Side-chain replacements in a nanobody directed at a RelE/ParE family toxin

The target is a RelE/ParE family toxin of a type II toxin-antitoxin system from the PVC group: MKRKITFYETAEGASPVEKFLRKQTVQVRKAVAAGFMHIQNDTNPEHLFRKMTATDGLWEIRIKQGGNIFRLLCFFHGSELIVVASGFQKKTQKTPRQEIKTAEARKKDYFRRQAQ

The starting binder is a nanobody (VHH) of 124 residues: QVQLVESVGGLVQPGDSLRLSCAASGPRSLTASTAWFRQVPGKEREFVSHINMLDLTNYADSVEGRFTISRDSAKRTVYLQMNTLAPEDTAAYYCAASSIILPRPFYPSQYESWGQGTLVTVSS

Structure prediction before any mutation:
């Protein structure tokens, strides 16, 4: 295992990504887990895990299941820790601006609290 | 560190059911996944069941269909429901936790934290 994936937590300990994923079907959760395994082992195809342009260092994990696309926005902490900041389902190709703003705000919150 | 507290086990008859619990305290990131292992004296620790943060589960072949693992995130507790117990299920049962969201569940080395163990005896 070459990288770790973890979920962003609010200061109160809530995990929005965990909550989002627990609402999904078991088939979706299995597909997400398979994608995470590939990313952790650095064996993922490029389309599964890509850096997002015009963002503050965000990456996107794209999981396809049953004709639906599930998107997880994440960022690196160092070279070997990936922090998943948000998750959503959209059928469009373009990531909504609000999802990017949410993920960037969570990234800032994460590093502010780590700087202690 | 994480502390894992298992429920009290028990002495039961063949065919009975028993439910074990494993309550976690300490940093949540260190309990991203939880497993049960069991050990009979003189034998190696044996994988029983695993549940991860996405509520995906794995079972050893010897317990699949009889045992069910589940998680209560609010209580930070993982349960092992053991049905149709047989003398072969007699062992010390250990819960274990990992900071890895998706570990290789069968391997004890994937788990950084361990409970003290609780004895389950199935007699006839």
């Amino acid at each position: 295992m070459k990288r770790k994936i973890t979920f962003y937590e609010t200061a109160e300990g809530a995990s929005p990504v965990e909550k989002f994923l627990r609402k999904q079907t078991v088939q979706v959760r299995k597909a997400v887990a398979a994608g995470f395994m590939h990313i952790q082992n650095d064996t993922n195809p490029e389309h599964l895990f890509r850096k997002m342009t015009a963002t503050d260092g965000l990456w996107e994990i794209r999981i396809k299941q049953g004709g639906n696309i599930f998107r997880l926005l994440c960022f690196f902490h160092g070279s070997e820790l990936i922090v998943v900041a948000s998750g959503f389902q959209k059928k469009t190709q373009k990531t909504p601006r609000q999802e990017i703003k949410t993920a960037e705000a969570r990234k800032k919150d994460y590093f502010r609290r780590q700087a202690q | 560190q994480v502390q894992l507290v298992e429920s009290v086990g028990g002495l039961v008859q063949p065919g009975d059911s028993l439910r074990l619990s494993c309550a976690a305290s300490g940093p949540r990131s260190l309990t991203a996944s939880t497993a049960w292992f069991r050990q009979v004296p003189g034998k190696e620790r044996e994988f029983v069941s695993h549940i991860n943060m996405l509520d995906l589960t794995n079972y050893a072949d010897s317990v699949e269909g009889r045992f069910t693992i589940s998680r209560d995130s609010a209580k930070r507790t993982v349960y092992l429901q053991m049905n149709t117990l047989a003398p072969e299920d007699t062992a010390a049962y250990y819960c274990a936790a990992s900071s890895i969201i998706l570990p290789r569940p069968f391997y004890p080395s994937q788990y950084e934290s361990w409970g003290q163990g609780t004895l389950v005896t199935v007699s006839s």

The target site includes a strand running from K4 to F7, the nearby loop residue E9, and a helical surface where hydrophobic L21, V32, A33, F36 and M37 accompany polar E18, R22, R29, K30 and Q40. Numbering is sequential along each chain and follows no antibody scheme. All structures and binding outcomes here are computed, not measured. Each trial modifies the best design so far, called the template.

1. Replacing I with R at position 100 of CDR3 leaves the ranking about the same. The isoleucine rests against target M1, whereas the arginine lies against target K4. Among other changes, binder S73 gains a hydrogen bond to target R22 and binder R71 loses its salt bridge to target E18, so gains and losses may cancel. The template is unchanged.

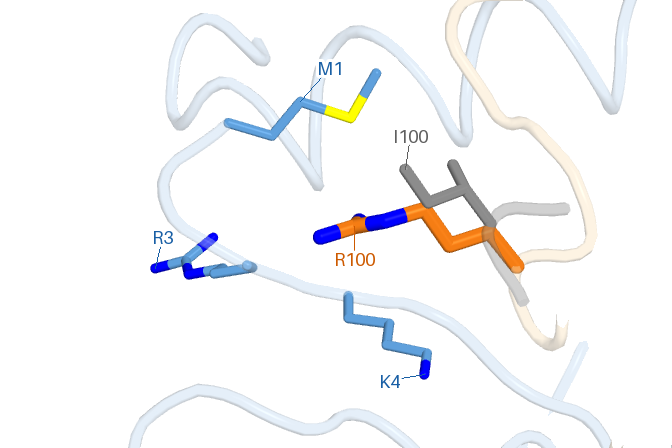
I to R at position 100, with the old side chain in gray, the new one in orange and target M1, R3 and K4 in blue. These views use one predicted model apiece and draw its polar contacts as dashes; the text goes by what most predictions agree on, which may be fewer bonds.

2. Together, L to V at position 54, L to H at position 56 and I to D at position 101 are strongly disfavored by the calculation. In the template, the two CDR2 leucines cover target F7, L21, A33, R29 and K30, while binder I101 lies along the target strand. The variant cannot be placed reliably. Lost hydrophobic contact is a plausible cause, but no replacement is isolated.

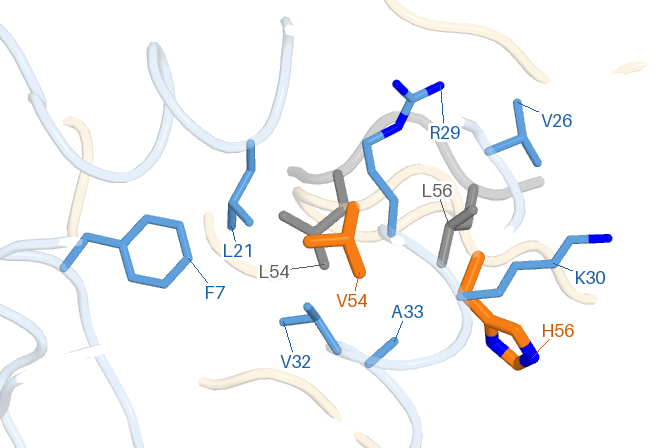
L to V at position 54 and L to H at position 56, with target F7, L21, R29, K30 and A33.

3. The pairing of L to I at position 54 with I to R at position 101 ranks far lower. No dependable binding geometry emerges. Arginine may be ill suited to the contact that binder I101 makes with target I5, T6 and F7, although altered branching at position 54 could contribute.

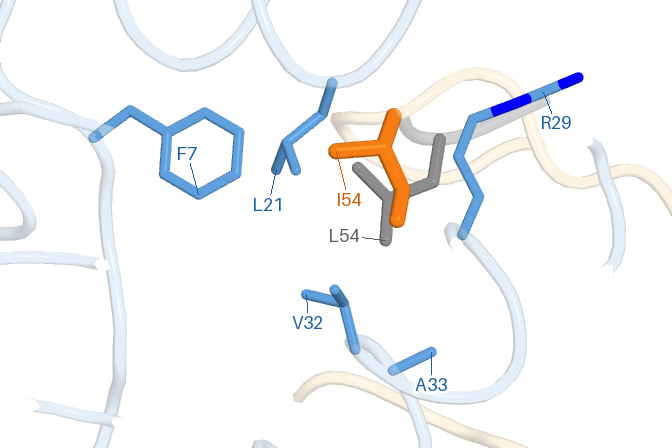
L to I at position 54, with target F7, L21, R29 and A33.

4. Changing L to V at position 54 and L to F at position 102 is predicted to be harmless but brings no gain, so the template stays. The valine retains contact with target F7 and L21 and the backbone hydrogen bond to target R29. The phenylalanine keeps target A33 and F36 while exchanging M37 for V32. Both positions remain hydrophobic, which may explain the tolerance.

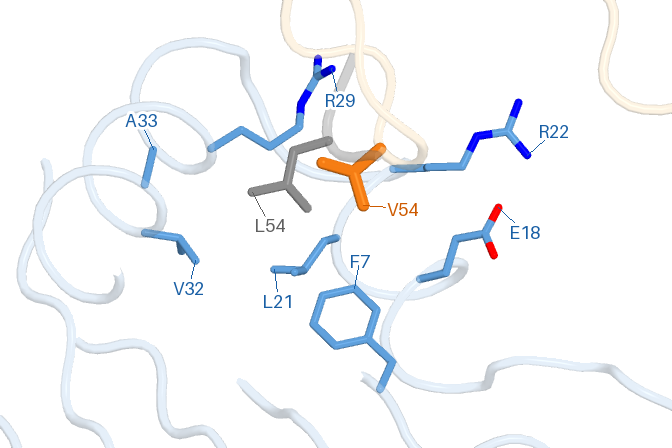
L to V at position 54, with target F7, E18, L21 and R29.

5. A single replacement, R to K at position 28 of CDR1, is expected to enhance affinity and enters the template. The arginine only grazes target E9 and G13, whereas the lysine forms a backbone hydrogen bond to target E9 and a salt bridge with target E18. Since the charge is conserved, the benefit probably comes from how it is positioned.

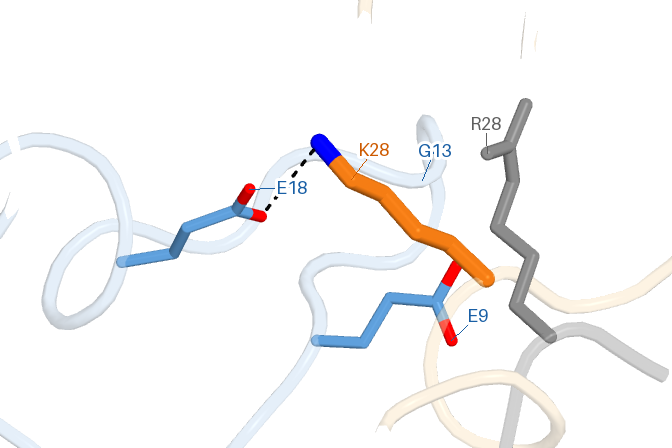
R to K at position 28, with target E9, G13 and E18.

6. Combining L to Q at position 56, I to R at position 101 and L to I at position 102 is computed to be very unfavorable. In the template, binder L56 lies against target R29 and K30, binder I101 pairs backbones with target I5, and binder L102 meets target A33, F36 and Q40. Without a credible model of the variant complex, the costly change cannot be identified.

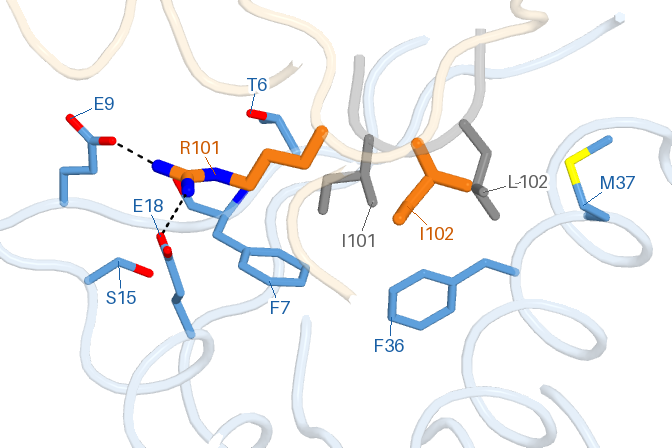
I to R at position 101 and L to I at position 102, with target T6, F7, F36 and M37.

7. With A to N at position 32, I to Y at position 100 and Q to N at position 110, the design ranks far higher and becomes the template. The new N32 hydrogen-bonds to the backbone of target I5, which an alanine side chain cannot do. Position 100 moves from target K4 to K2 and Q40, and position 110 gives up a marginal contact with target M1. The binder also shifts, its K28 gaining a salt bridge to target E9 and its L30 reaching target K4. The credit belongs to the set.

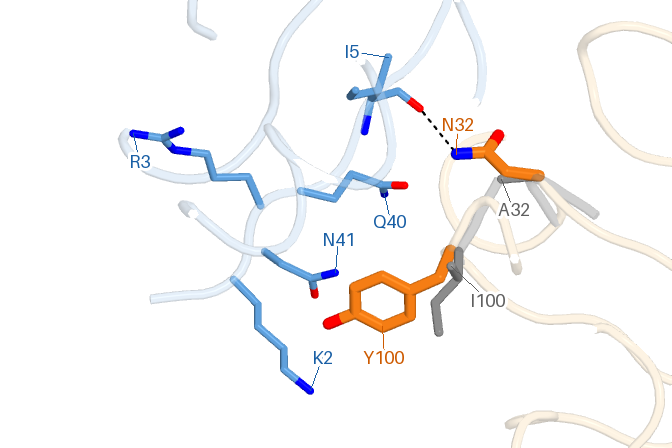
I to Y at position 100 and A to N at position 32, with target K2, I5 and Q40 and the old binder superimposed on the new pose.

8. Replacing N with G at position 32 is expected to reduce affinity. The hydrogen bond to target I5 disappears, and the binder shifts, losing the contacts of its K28 with target E9 and its L30 with target K4. This suggests that the asparagine helps hold CDR1 against the strand.

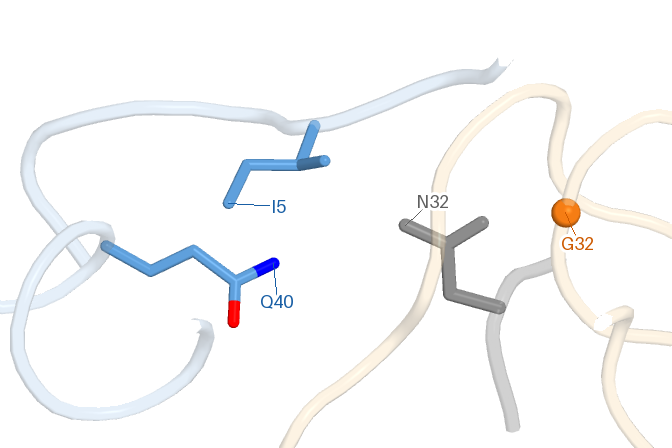
N to G at position 32, with target I5 and Q40.

9. The calculation strongly disfavors L to S at position 54 combined with L to Q at position 56. Template L54 sits among target L21, V32, A33 and F36, and template L56 lies along target R29 and K30. The variant has no trustworthy placement, perhaps because polar side chains substitute poorly for this nonpolar packing.

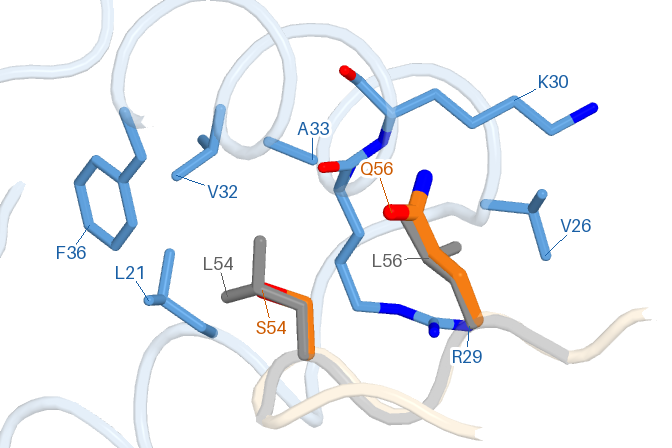
L to S at position 54 and L to Q at position 56, overlaid on the earlier pose, with target L21, R29, K30 and F36.

10. Introducing L to R at position 56 and Y to F at position 100 is predicted to be very harmful. The arginine loses the leucine's contact with target R29 and K30, possibly through charge repulsion. In the shifted complex, the phenylalanine meets target K4 and L81 instead of K2 and Q40. Either replacement could be responsible.

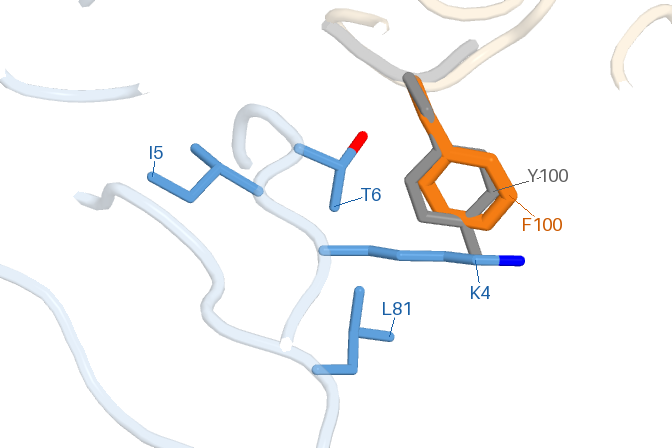
Y to F at position 100, with target K4 and L81 and the old binder superimposed on the new pose.

11. On its own, L to H at position 54 ranks far lower. No reliable complex is obtained, but a rigid, polar imidazole presumably fits poorly where leucine meets target L21, V32, A33 and F36.

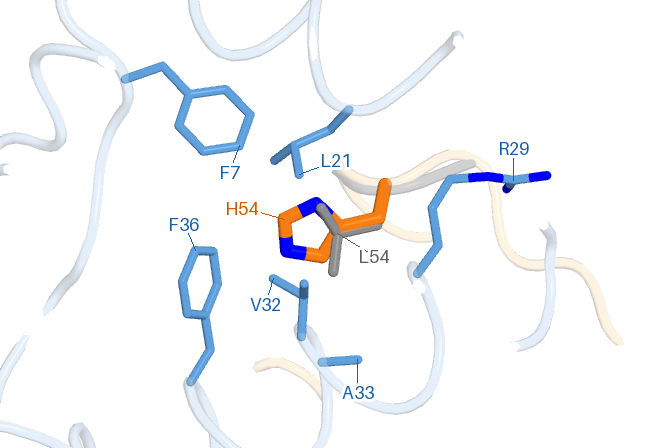
L to H at position 54, overlaid on the earlier pose, with target L21, V32, A33 and F36.

12. The replacement of L to Y at position 54 is expected to reduce affinity greatly. The binding geometry is again uncertain. The hydrophobic patch that receives leucine may not accommodate a bulky ring bearing a hydroxyl.

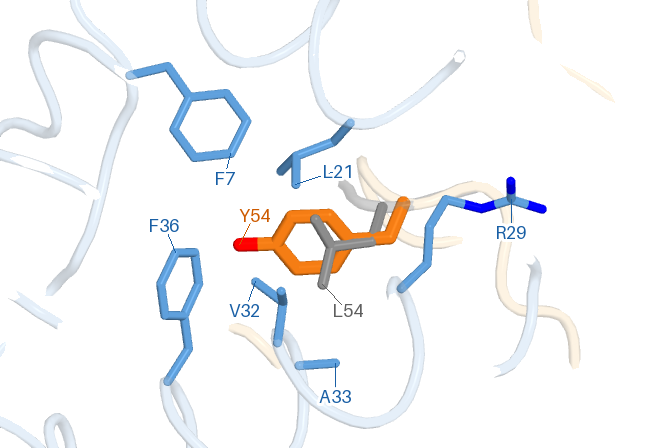
L to Y at position 54, with target F7, L21, V32 and F36.

13. Taken together, L to F at position 54, D to S at position 55 and S to Q at position 99 are computed to be highly unfavorable. The phenylalanine keeps the leucine's partners and adds packing against target F7 and R29. However, position 55 loses its salt bridge to target R22, position 99 trades target K4 and Q40 for T6, and the binder shifts, releasing its N32 from target I5. These losses may outweigh the added packing.

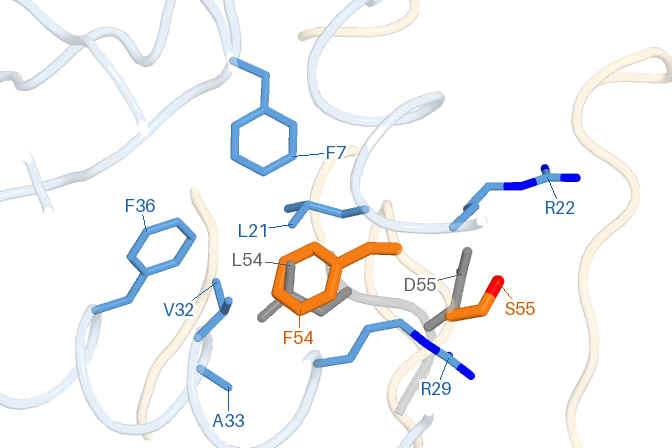
L to F at position 54 and D to S at position 55, with target F7, L21, R22 and R29.

14. Changing L to T at position 56 is strongly disfavored by the calculation. Leucine lies against target R29 and K30, but threonine merely brushes target A33, and the displaced binder loses the salt bridge from its K28 to target E9. Threonine is probably too short and polar to cover the aliphatic stems of the two basic residues.

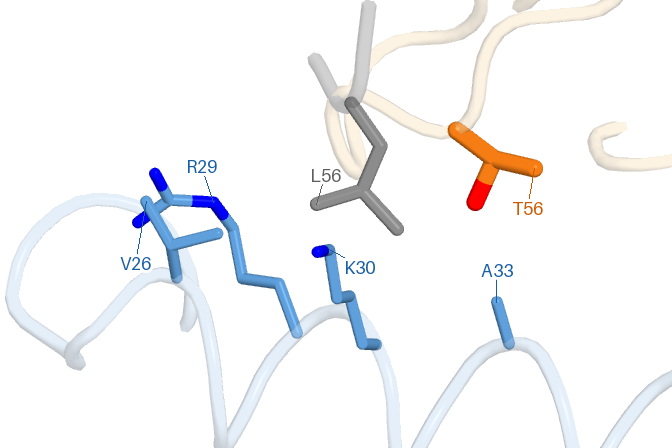
L to T at position 56, with target V26, R29, K30 and A33.

15. A design carrying L to D at position 30, N to R at position 32 and I to L at position 101 ranks far lower. The arginine preserves the hydrogen bond to target I5, but position 30 loses target K4. Position 101, which in this template meets target A33, F36 and Q40, retains only F36. Thinner packing in both loops is a likely cause.

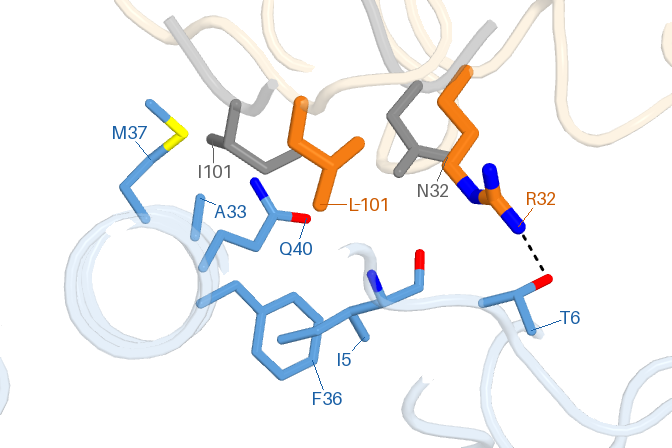
I to L at position 101 and N to R at position 32, with target I5, A33, F36 and Q40.

16. The combination of T to I at position 31 and I to V at position 101 is predicted to be helpful, and both enter the template. The valine keeps target A33, F36 and the backbone hydrogen bond to Q40 while adding M37. Elsewhere, binder K28 gains a salt bridge to target E18 and binder M53 reaches target I5. Position 31 makes no stable contact before or after, although it may act indirectly.

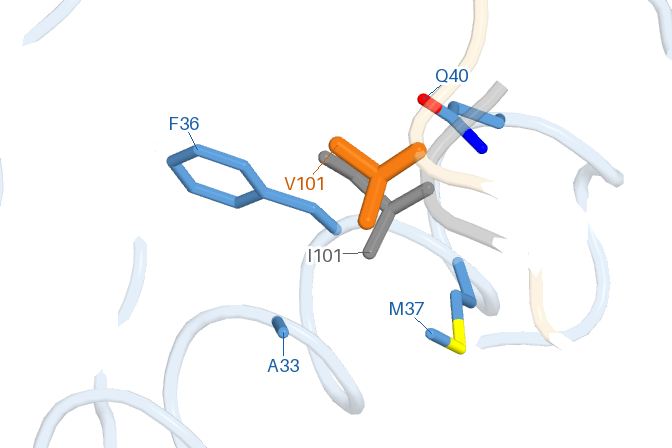
I to V at position 101, with target A33, F36, M37 and Q40.

17. Jointly, S to A at position 99, V to I at position 101 and P to L at position 103 are computed to be roughly neutral and are not retained. Positions 99 and 103 keep target K4 and M37, respectively, while position 101 loses target A33. Salt bridges from binder K28 to target E18 and from binder R76 to target E9 also disappear, so the contacts do not readily explain the unchanged ranking.

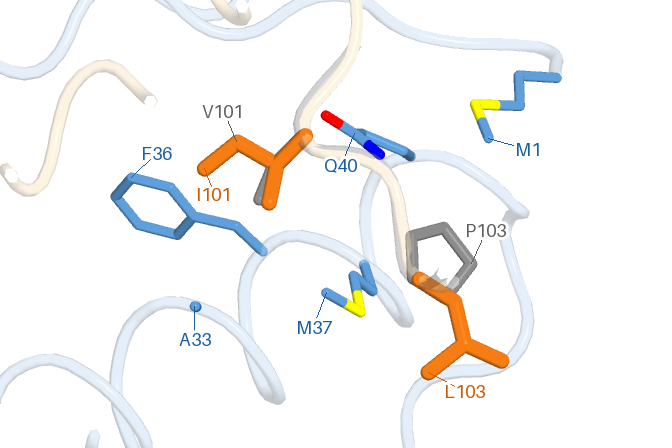
V to I at position 101 and P to L at position 103, with target A33, F36, M37 and Q40.

The best design is that of trial 16, which also carries the replacements of trials 5 and 7 and ranks far above the start: QVQLVESVGGLVQPGDSLRLSCAASGPKSLINSTAWFRQVPGKEREFVSHINMLDLTNYADSVEGRFTISRDSAKRTVYLQMNTLAPEDTAAYYCAASSYVLPRPFYPSNYESWGQGTLVTVSS

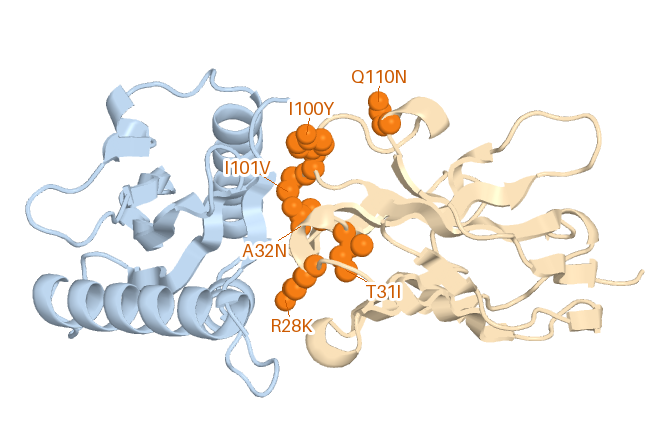
The final complex, with the target in pale blue, the binder in pale orange and side chains that differ from the start as orange spheres.

The predictions favor a binder that covers the target's helical surface with aliphatic side chains. Leucine suits position 54, against target V32, A33 and F36, although valine is tolerated in one early combination. Leucine also suits position 56, along target R29 and K30, and valine or isoleucine suits position 101, beside target F36 and M37.

Around this core, the calculation favors lysine at position 28, facing target E9 and E18, and asparagine at position 32, bonded to the backbone of target I5. The best design also places M53 on the target strand, pairs D55 with target R22 and sets Y100 against target M1, K4 and Q40, although no trial isolates these residues. The clearest predicted liabilities are histidine or tyrosine at position 54, threonine at position 56 and, less severely, glycine at position 32. Charged residues at positions 56 and 101 also appear best avoided, but that evidence comes only from combined replacements.